# Mutating a minibinder against a Chlorella CHRD domain-containing protein

The starting design is an 81-residue minibinder with no well-defined position on its target, a CHRD domain-containing protein from Chlorella. All structures and outcomes described here are computed, not measured.

Target sequence: MKAAALIGLLALGLLPHAFANEGSAVLDGSSQVPIGVNTTMTGYWNATASPDGTGVDWTLEVFDAIDVTMAHIHQGGPEDNGPVIVFLVPVGVGSAATTNTLPQLSPPASGADLVYQGRFTAADMGGPAAGNSLEQLYQLFESDGAYVNVHTSAYPNGEIRGQVEWQA

Starting design: MVYVVDNDKESIAKAFKEAEKEAEKEDDENAWFQVTLRFKDKNGKEQEIGFPFTKRIILHIMDKNDDPESLYEFAEGMLFQ

Predicted structure:
């Protein structure tokens, strides 16, 4: 086997590829299952795995929001509804909660732009993901098997939703 | 506070009503309450998920969901939406 062929494959496909173990979800009302929600609310979830493999740092931005009550990661494909596996807003019992993960329950008369930030570890995973590793969670994300959902008073089952896309 | 319920309308409504009662006594708005729902997964195995609430969240949820059917729909959304 020629060394030149092996070098050529690396040069063609992998540089300058980011290798950051990170992910995102774009949340909108049309992604709700089984019937989309007609709303101007949108959201963006962004996350980075820590270099030591112990946690995931994330940010959730929600635009034009009224009365956000909760936000979670659920297990499920893009046409499925499934159980909660990670709490984002608020974080789960025993987690190091911050004010950036508490819901705003008295928004202004028009919608607001909200920013939540937090961190979770494998110990914070629940439901069918309880006892799993973060590596198993990333595999679930890569298989299109998880979504972020934002619940509001108007839409207790969820107003905006998006599948997690993960890049190892 | 930890409440354990079966996943049905009466048990869910009772658990949230008890949480509201305890929250109304609490001066600390950051006091945590947990509502634990029990359900069977697709393999028939019982699972439990503990949902964290603060005093402020519990009181808001109960103010917006003033009947058992509405509260059950809220809890089902938490579990499966």
């Amino acid at each position: 086997m020629k060394a030149a062929a092996l070098i050529g494959l690396l040069a063609l496909g992998l540089l300058p590829h980011a290798f950051a173990n990170e992910g995102s979800a774009v949340l909108d009302g049309s992604s709700q299952v089984p019937i989309g929600v007609n709303t101007t609310m949108t959201g963006y979830w962004n996350a980075t795995a820590s270099p030591d493999g112990t946690g995931v740092d994330w940010t959730l931005e929600v635009f034009d929001a009224i009365d956000v009550t909760m936000a979670h990661i659920h297990q499920g494909g893009p046409e499925d509804n499934g159980p909660v596996i990670v709490f984002l807003v608020p974080v789960g019992v025993g987690s190091a909660a911050t004010t950036n993960t508490l819901p705003q329950l008295s928004p202004p008369a028009s919608g607001a732009d909200l920013v939540y930030q937090g961190r979770f570890t494998a110990a914070d995973m629940g439901g069918p993901a309880a006892g799993n590793s973060l590596e198993q969670l990333y595999q679930l994300f890569e298989s299109d098997g998880a979504y972020v959902n934002v619940h509001t008073s108007a839409y207790p089952n969820g107003e905006i939703r998006g599948q997690v896309e993960w890049q190892a | 506070m930890v409440y354990v319920v079966d996943n049905d309308k009466e048990s869910i409504a009772k658990a949230f009503k008890e949480a509201e009662k305890e929250a109304e006594k609490e001066d600390d708005e950051n006091a945590w309450f947990q509502v634990t729902l029990r359900f069977k997964d697709k393999n028939g195995k019982e699972q439990e998920i503990g949902f964290p609430f603060t005093k402020r969240i519990i009181l808001h949820i109960m103010d917006k969901n003033d009947d058992p059917e509405s509260l059950y729909e809220f809890a089902e959304g938490m579990l499966f939406q």

## Q to E at position 47, I to E at 57, K to E at 64, F to L at 80

Binder Q47 lies in strand 2, I57 and K64 in helix 2, and F80 in helix 3; none has reliable contacts. The candidate ranks worse than the start. Its placement is also uncertain, so contacts offer no explanation.

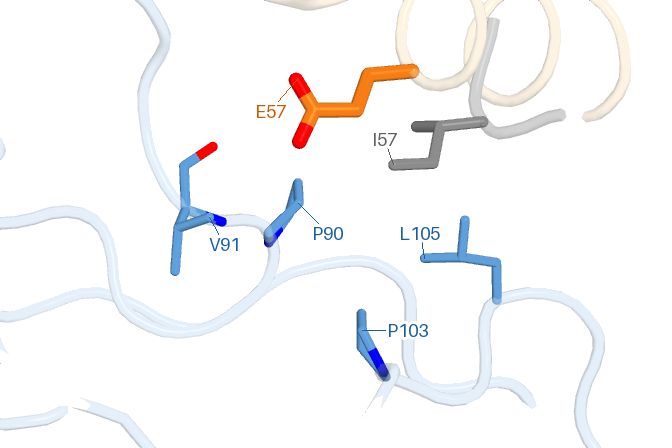
I to E at position 57 near target P90, V91, P103 and L105, with the old side chain gray, the new one orange and target residues blue. Here and below, any dashes link polar atoms that lie close in one sampled model; a bond that most other predictions lack is treated as absent in the text.

## E to T at position 76

This candidate changes only binder E76, in helix 3, which has no established target partner. It ranks lower than the start and still lacks a dependable pose, leaving the cause unclear.

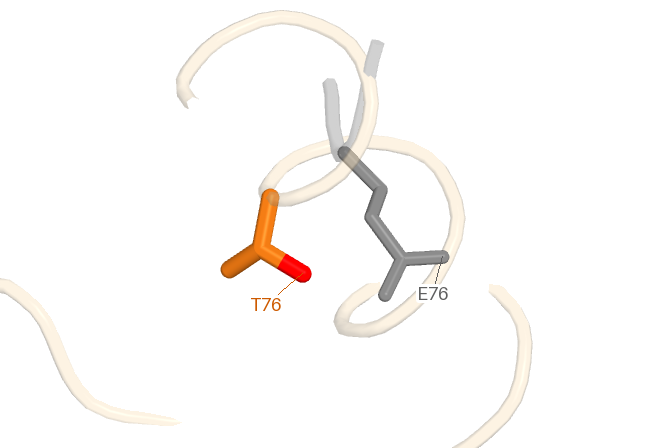
E to T at position 76, with no target residue close enough to show.

## E to D at position 29, W to L at 32, Q to H at 47, I to E at 49

Binder E29 and W32 are loop residues, while Q47 and I49 belong to strand 2; their contacts are undefined. The candidate ranks higher and becomes the best design so far, with all four mutations carried forward.

The binder now has a defined pose. Its L32 rests on target P90, and E49 grazes target F87, G126 and G127, while D29 and H47 make no consistent contact. Leucine may fit against the proline ring better than bulky tryptophan, but no mutation can be credited individually.

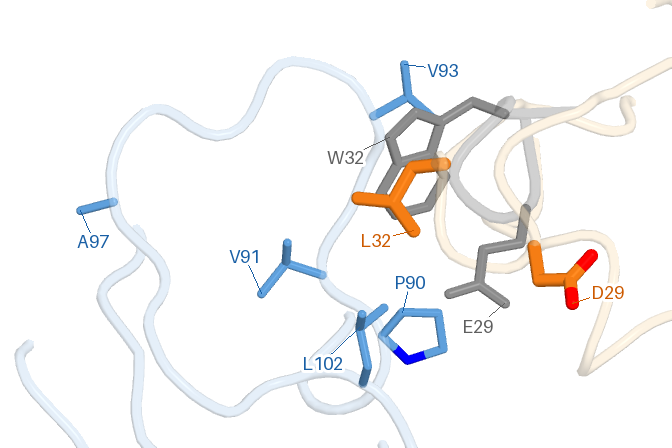
W to L at position 32 and E to D at 29, with target P90, V91, V93, A97 and L102.

## L to Y at position 32, K to L at 64, F to N at 74, F to I at 80

Binder L32 lies against target P90, K64 against S153, and F74, in helix 3, against M70 and P156. The binder's F80 forms a backbone-to-backbone hydrogen bond with target G82. This combination ranks far worse. The pose becomes uncertain, perhaps through disrupted nonpolar packing, although the mutations cannot be separated.

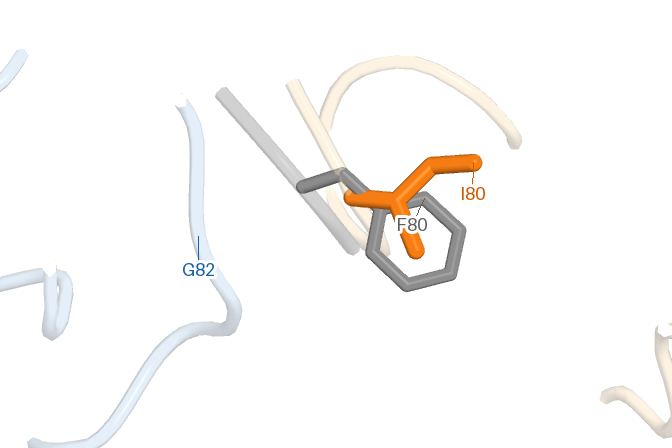
F to I at position 80, beside target G82.

## E to D at position 76

Binder E76 only brushes target N157. Shortening it to aspartate leaves the ranking about the same, and the mutation is not kept. D76 has no persistent contact, suggesting that the original touch contributes little.

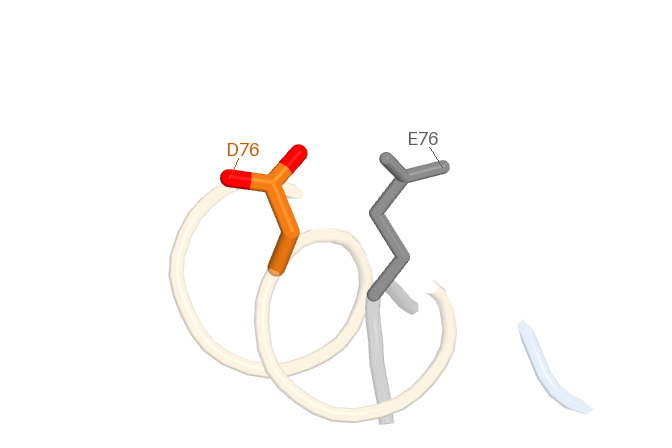
E to D at position 76, with no target residue within drawing range.

## G to D at position 77

In helix 3, binder G77 hydrogen-bonds through its backbone to target N157. With aspartate here, the design ranks far lower and can no longer be placed reliably. Glycine probably allows a close approach that a side chain obstructs.

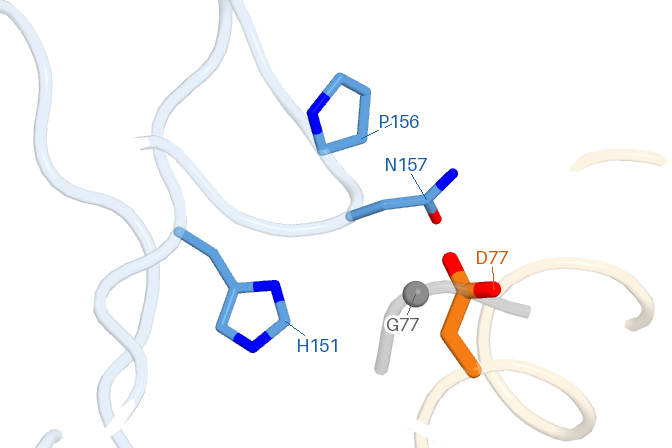
G to D at position 77, with target H151, P156 and N157.

## G to M at position 77

Flexible, uncharged methionine replaces the same glycine, whose backbone bonds to target N157. This candidate also ranks far worse, with no clear pose. Since charged and nonpolar replacements fare alike, lack of room is the likeliest explanation.

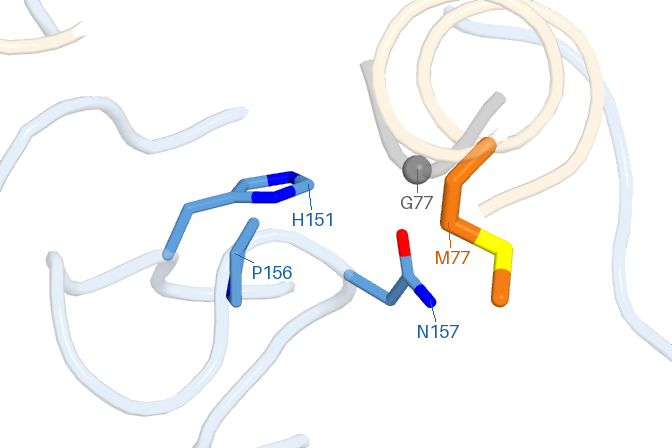
G to M at position 77, with target H151, P156 and N157.

## P to S at position 52

Binder P52, in strand 2, nestles against target F87, P90, V91 and G92. The serine candidate ranks far lower. Its placement is unresolved, plausibly because small, polar serine offers neither proline's nonpolar ring nor its backbone rigidity.

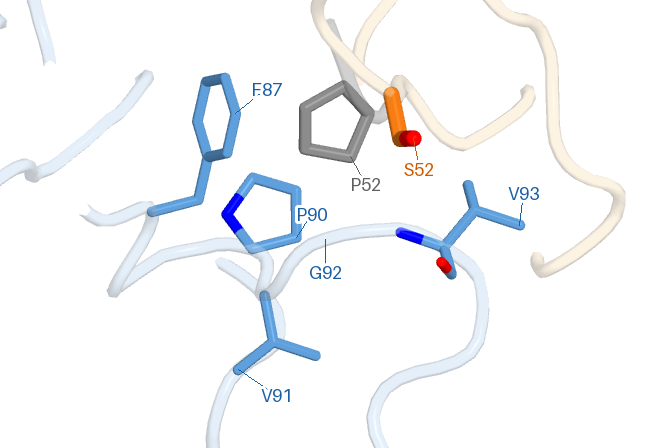
P to S at position 52, overlaid on the earlier pose, with target F87, P90, V91, G92 and V93.

## E to D at position 49

Binder E49 lightly touches target F87, G126 and G127. Aspartate, with the same charge and one less methylene, ranks far worse. The defined pose disappears; reach may matter, but such light contacts hardly explain so large a drop.

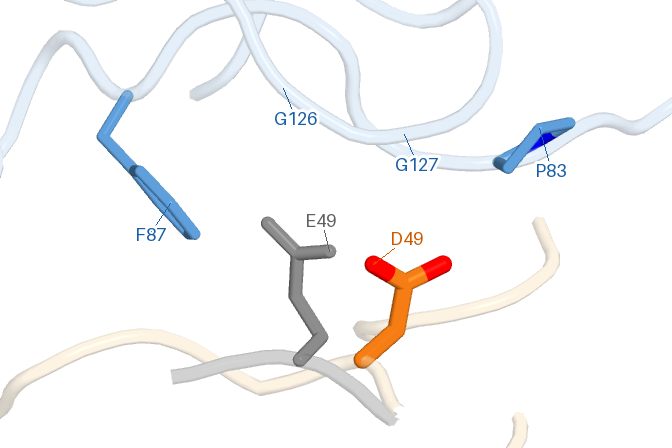
E to D at position 49, overlaid on the earlier pose, with target P83, F87, G126 and G127.

## F to I at position 33, F to M at 51, P to V at 52, F to P at 80

Binder F33, in strand 1, skims target V93. The binder's F51 and P52 share target F87, P52 also meets P90 through G92, and F80 bonds to the target G82 backbone.

Together the mutations rank far lower, and no trustworthy pose remains. Losing P52 may suffice, given the serine result. Proline at 80 also lacks the amide hydrogen that backbone pairing may require.

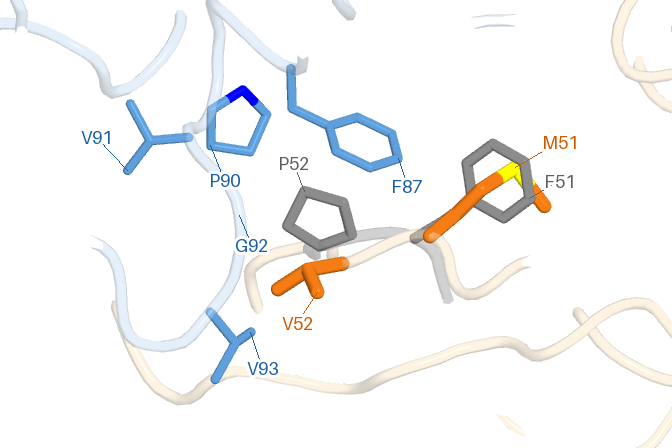
P to V at position 52 and F to M at 51, overlaid on the earlier pose, with target F87, P90, V91, G92 and V93.

## K to I at position 64, E to N at 73, E to S at 76, M to Q at 78

Binder K64 contacts target S153. In helix 3, E73 and E76 graze target N157, and M78 leans on target M70. The candidate ranks worse, and its pose is doubtful. Polar glutamine may suit M70 poorly, though that mutation is not tested alone.

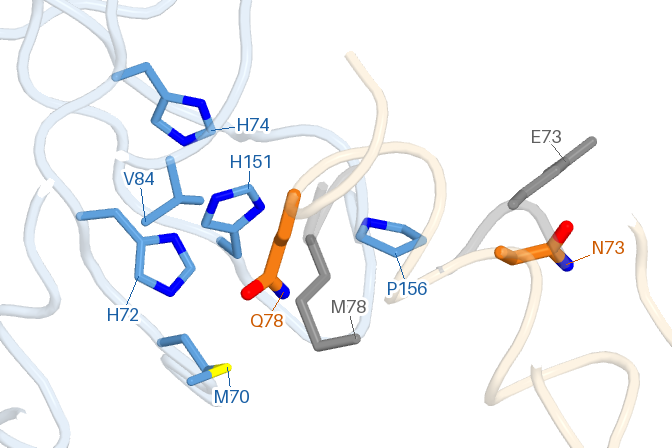
M to Q at position 78 and E to N at 73, with target M70, H72, H74, V84, H151 and P156.

## H to K at position 60

From helix 2, binder H60 touches target D67 and L105 and hydrogen-bonds to S153. Lysine makes little difference to the ranking, so histidine stays. K60 forms a salt bridge with target D67, which apparently just offsets the lost histidine contacts.

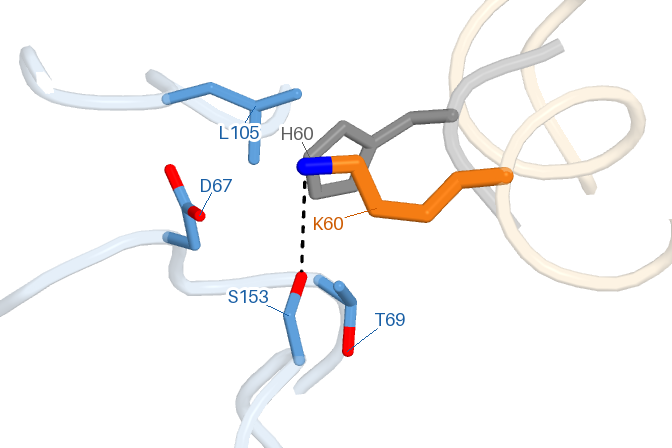
H to K at position 60, with target D67, T69, L105 and S153.

## Q to N at position 81

The binder's terminal Q81 hydrogen-bonds to target N81 and lies against it and N157, while its backbone bonds to target Y147 and N149. Asparagine ranks better, giving a new best design so far.

Binder N81 keeps these contacts and adds a backbone hydrogen bond to target H74. The shorter amide may let the chain end settle more closely into this polar site.

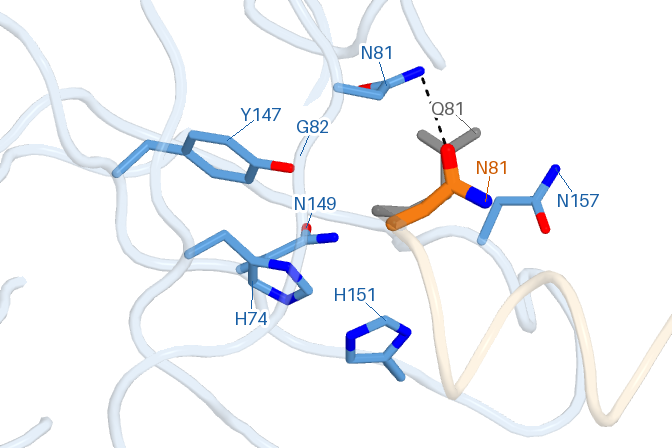
Q to N at position 81, with target H74, N81, G82, Y147, N149, H151 and N157.

## E to D at position 49, with binder N81 in place

Binder E49 now hydrogen-bonds to the backbone of target G127. Once again, aspartate ranks far lower. D49 retains the bond, so the contacts do not account for the loss; the shorter side chain might reach it only with strain.

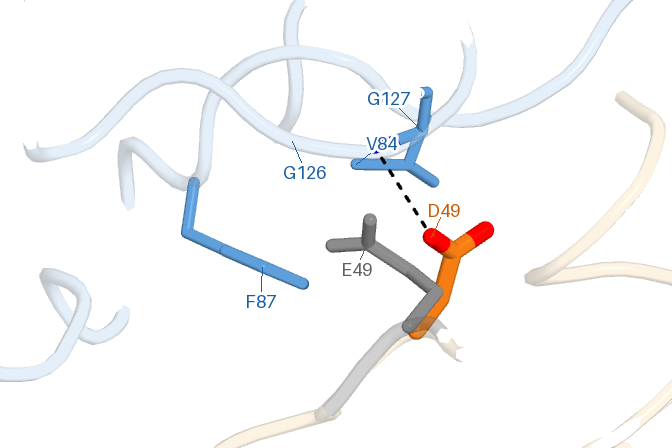
E to D at position 49, with target V84, F87, G126 and G127.

## I to V at position 57

Binder I57, in helix 2, sits against target T69, P103 and L105. The valine candidate ranks far higher and takes over as the best design so far.

V57 keeps T69 and P103, but both it and binder H60 lose contact with target L105. Binder R56 gains a salt bridge with target D67 and a hydrogen bond to the Q104 backbone, and binder H47 now meets target G127. Removing a methyl group probably lets the helix reseat, with the benefit arising through other residues.

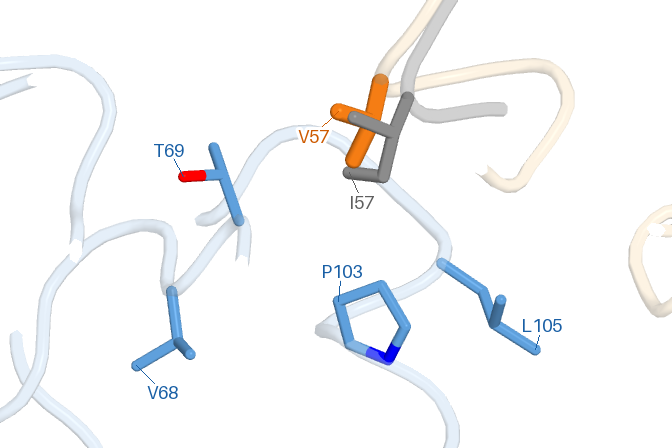
I to V at position 57, with target V68, T69, P103 and L105.

## Q to E at position 34

Binder Q34, in strand 1, makes only glancing contact with target V93. Glutamate ranks far worse and is not kept.

E34 presses against V93, and binder T54, H60 and F74 gain packing on target P90, L105 and M70, respectively. However, binder R56 loses its bonds to target D67 and Q104, and H60 its packing on S153. A charge beside nonpolar valine may shift the binder, sacrificing more than the new packing repays.

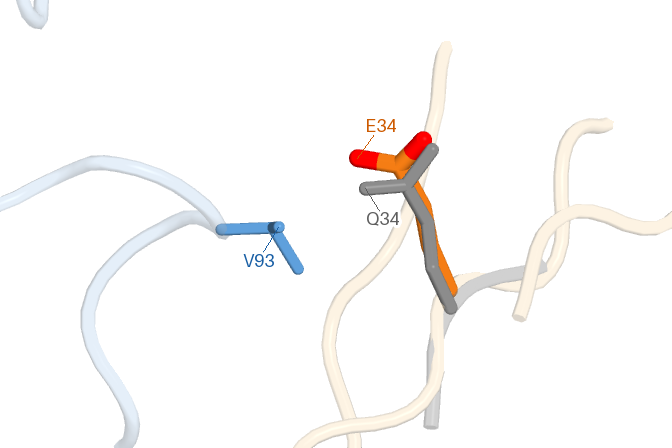
Q to E at position 34, beside target V93.

## The final design

The overall best carries E to D at position 29, W to L at 32, Q to H at 47, I to E at 49, I to V at 57 and Q to N at 81. It ranks far better than the start, and its interface is predicted with confidence.

Final sequence: MVYVVDNDKESIAKAFKEAEKEAEKEDDDNALFQVTLRFKDKNGKEHEEGFPFTKRVILHIMDKNDDPESLYEFAEGMLFN

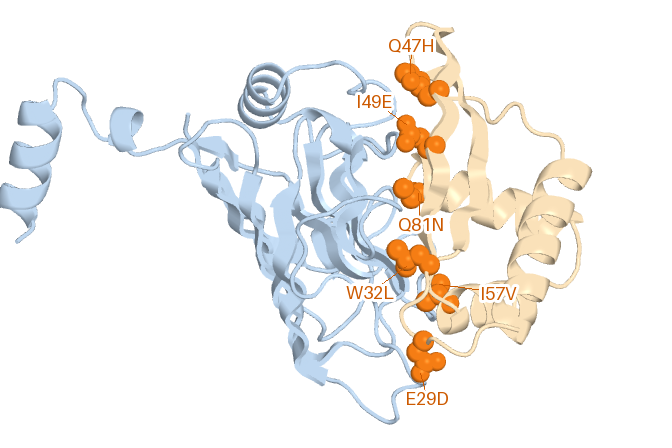
The final complex, with the target pale blue, the binder pale orange and side chains that differ from the start as orange spheres.

## What the predictions favor

The modelled interface rests on nonpolar packing. Binder L32, F51 and especially P52 cover the target surface around F87, P90 and V93, while F53 and M78 meet target M70 and F74 meets P156. Fit matters too: the predictions favor glycine at binder position 77 and valine over isoleucine at 57.

Polar contacts complete the site. Binder R56 pairs with target D67 and Q104, and H47 and E49 bond to the target G127 backbone. The backbones of binder L79 and F80 pair with target V84 and G82, and a terminal asparagine suits the patch around target N81, Y147 and N149. Binder position 60 accepts histidine or lysine, and 76 either acidic residue.

The predictions disfavor a side chain at binder position 77, replacing proline at 52, shortening glutamate at 49 and adding a negative charge at 34.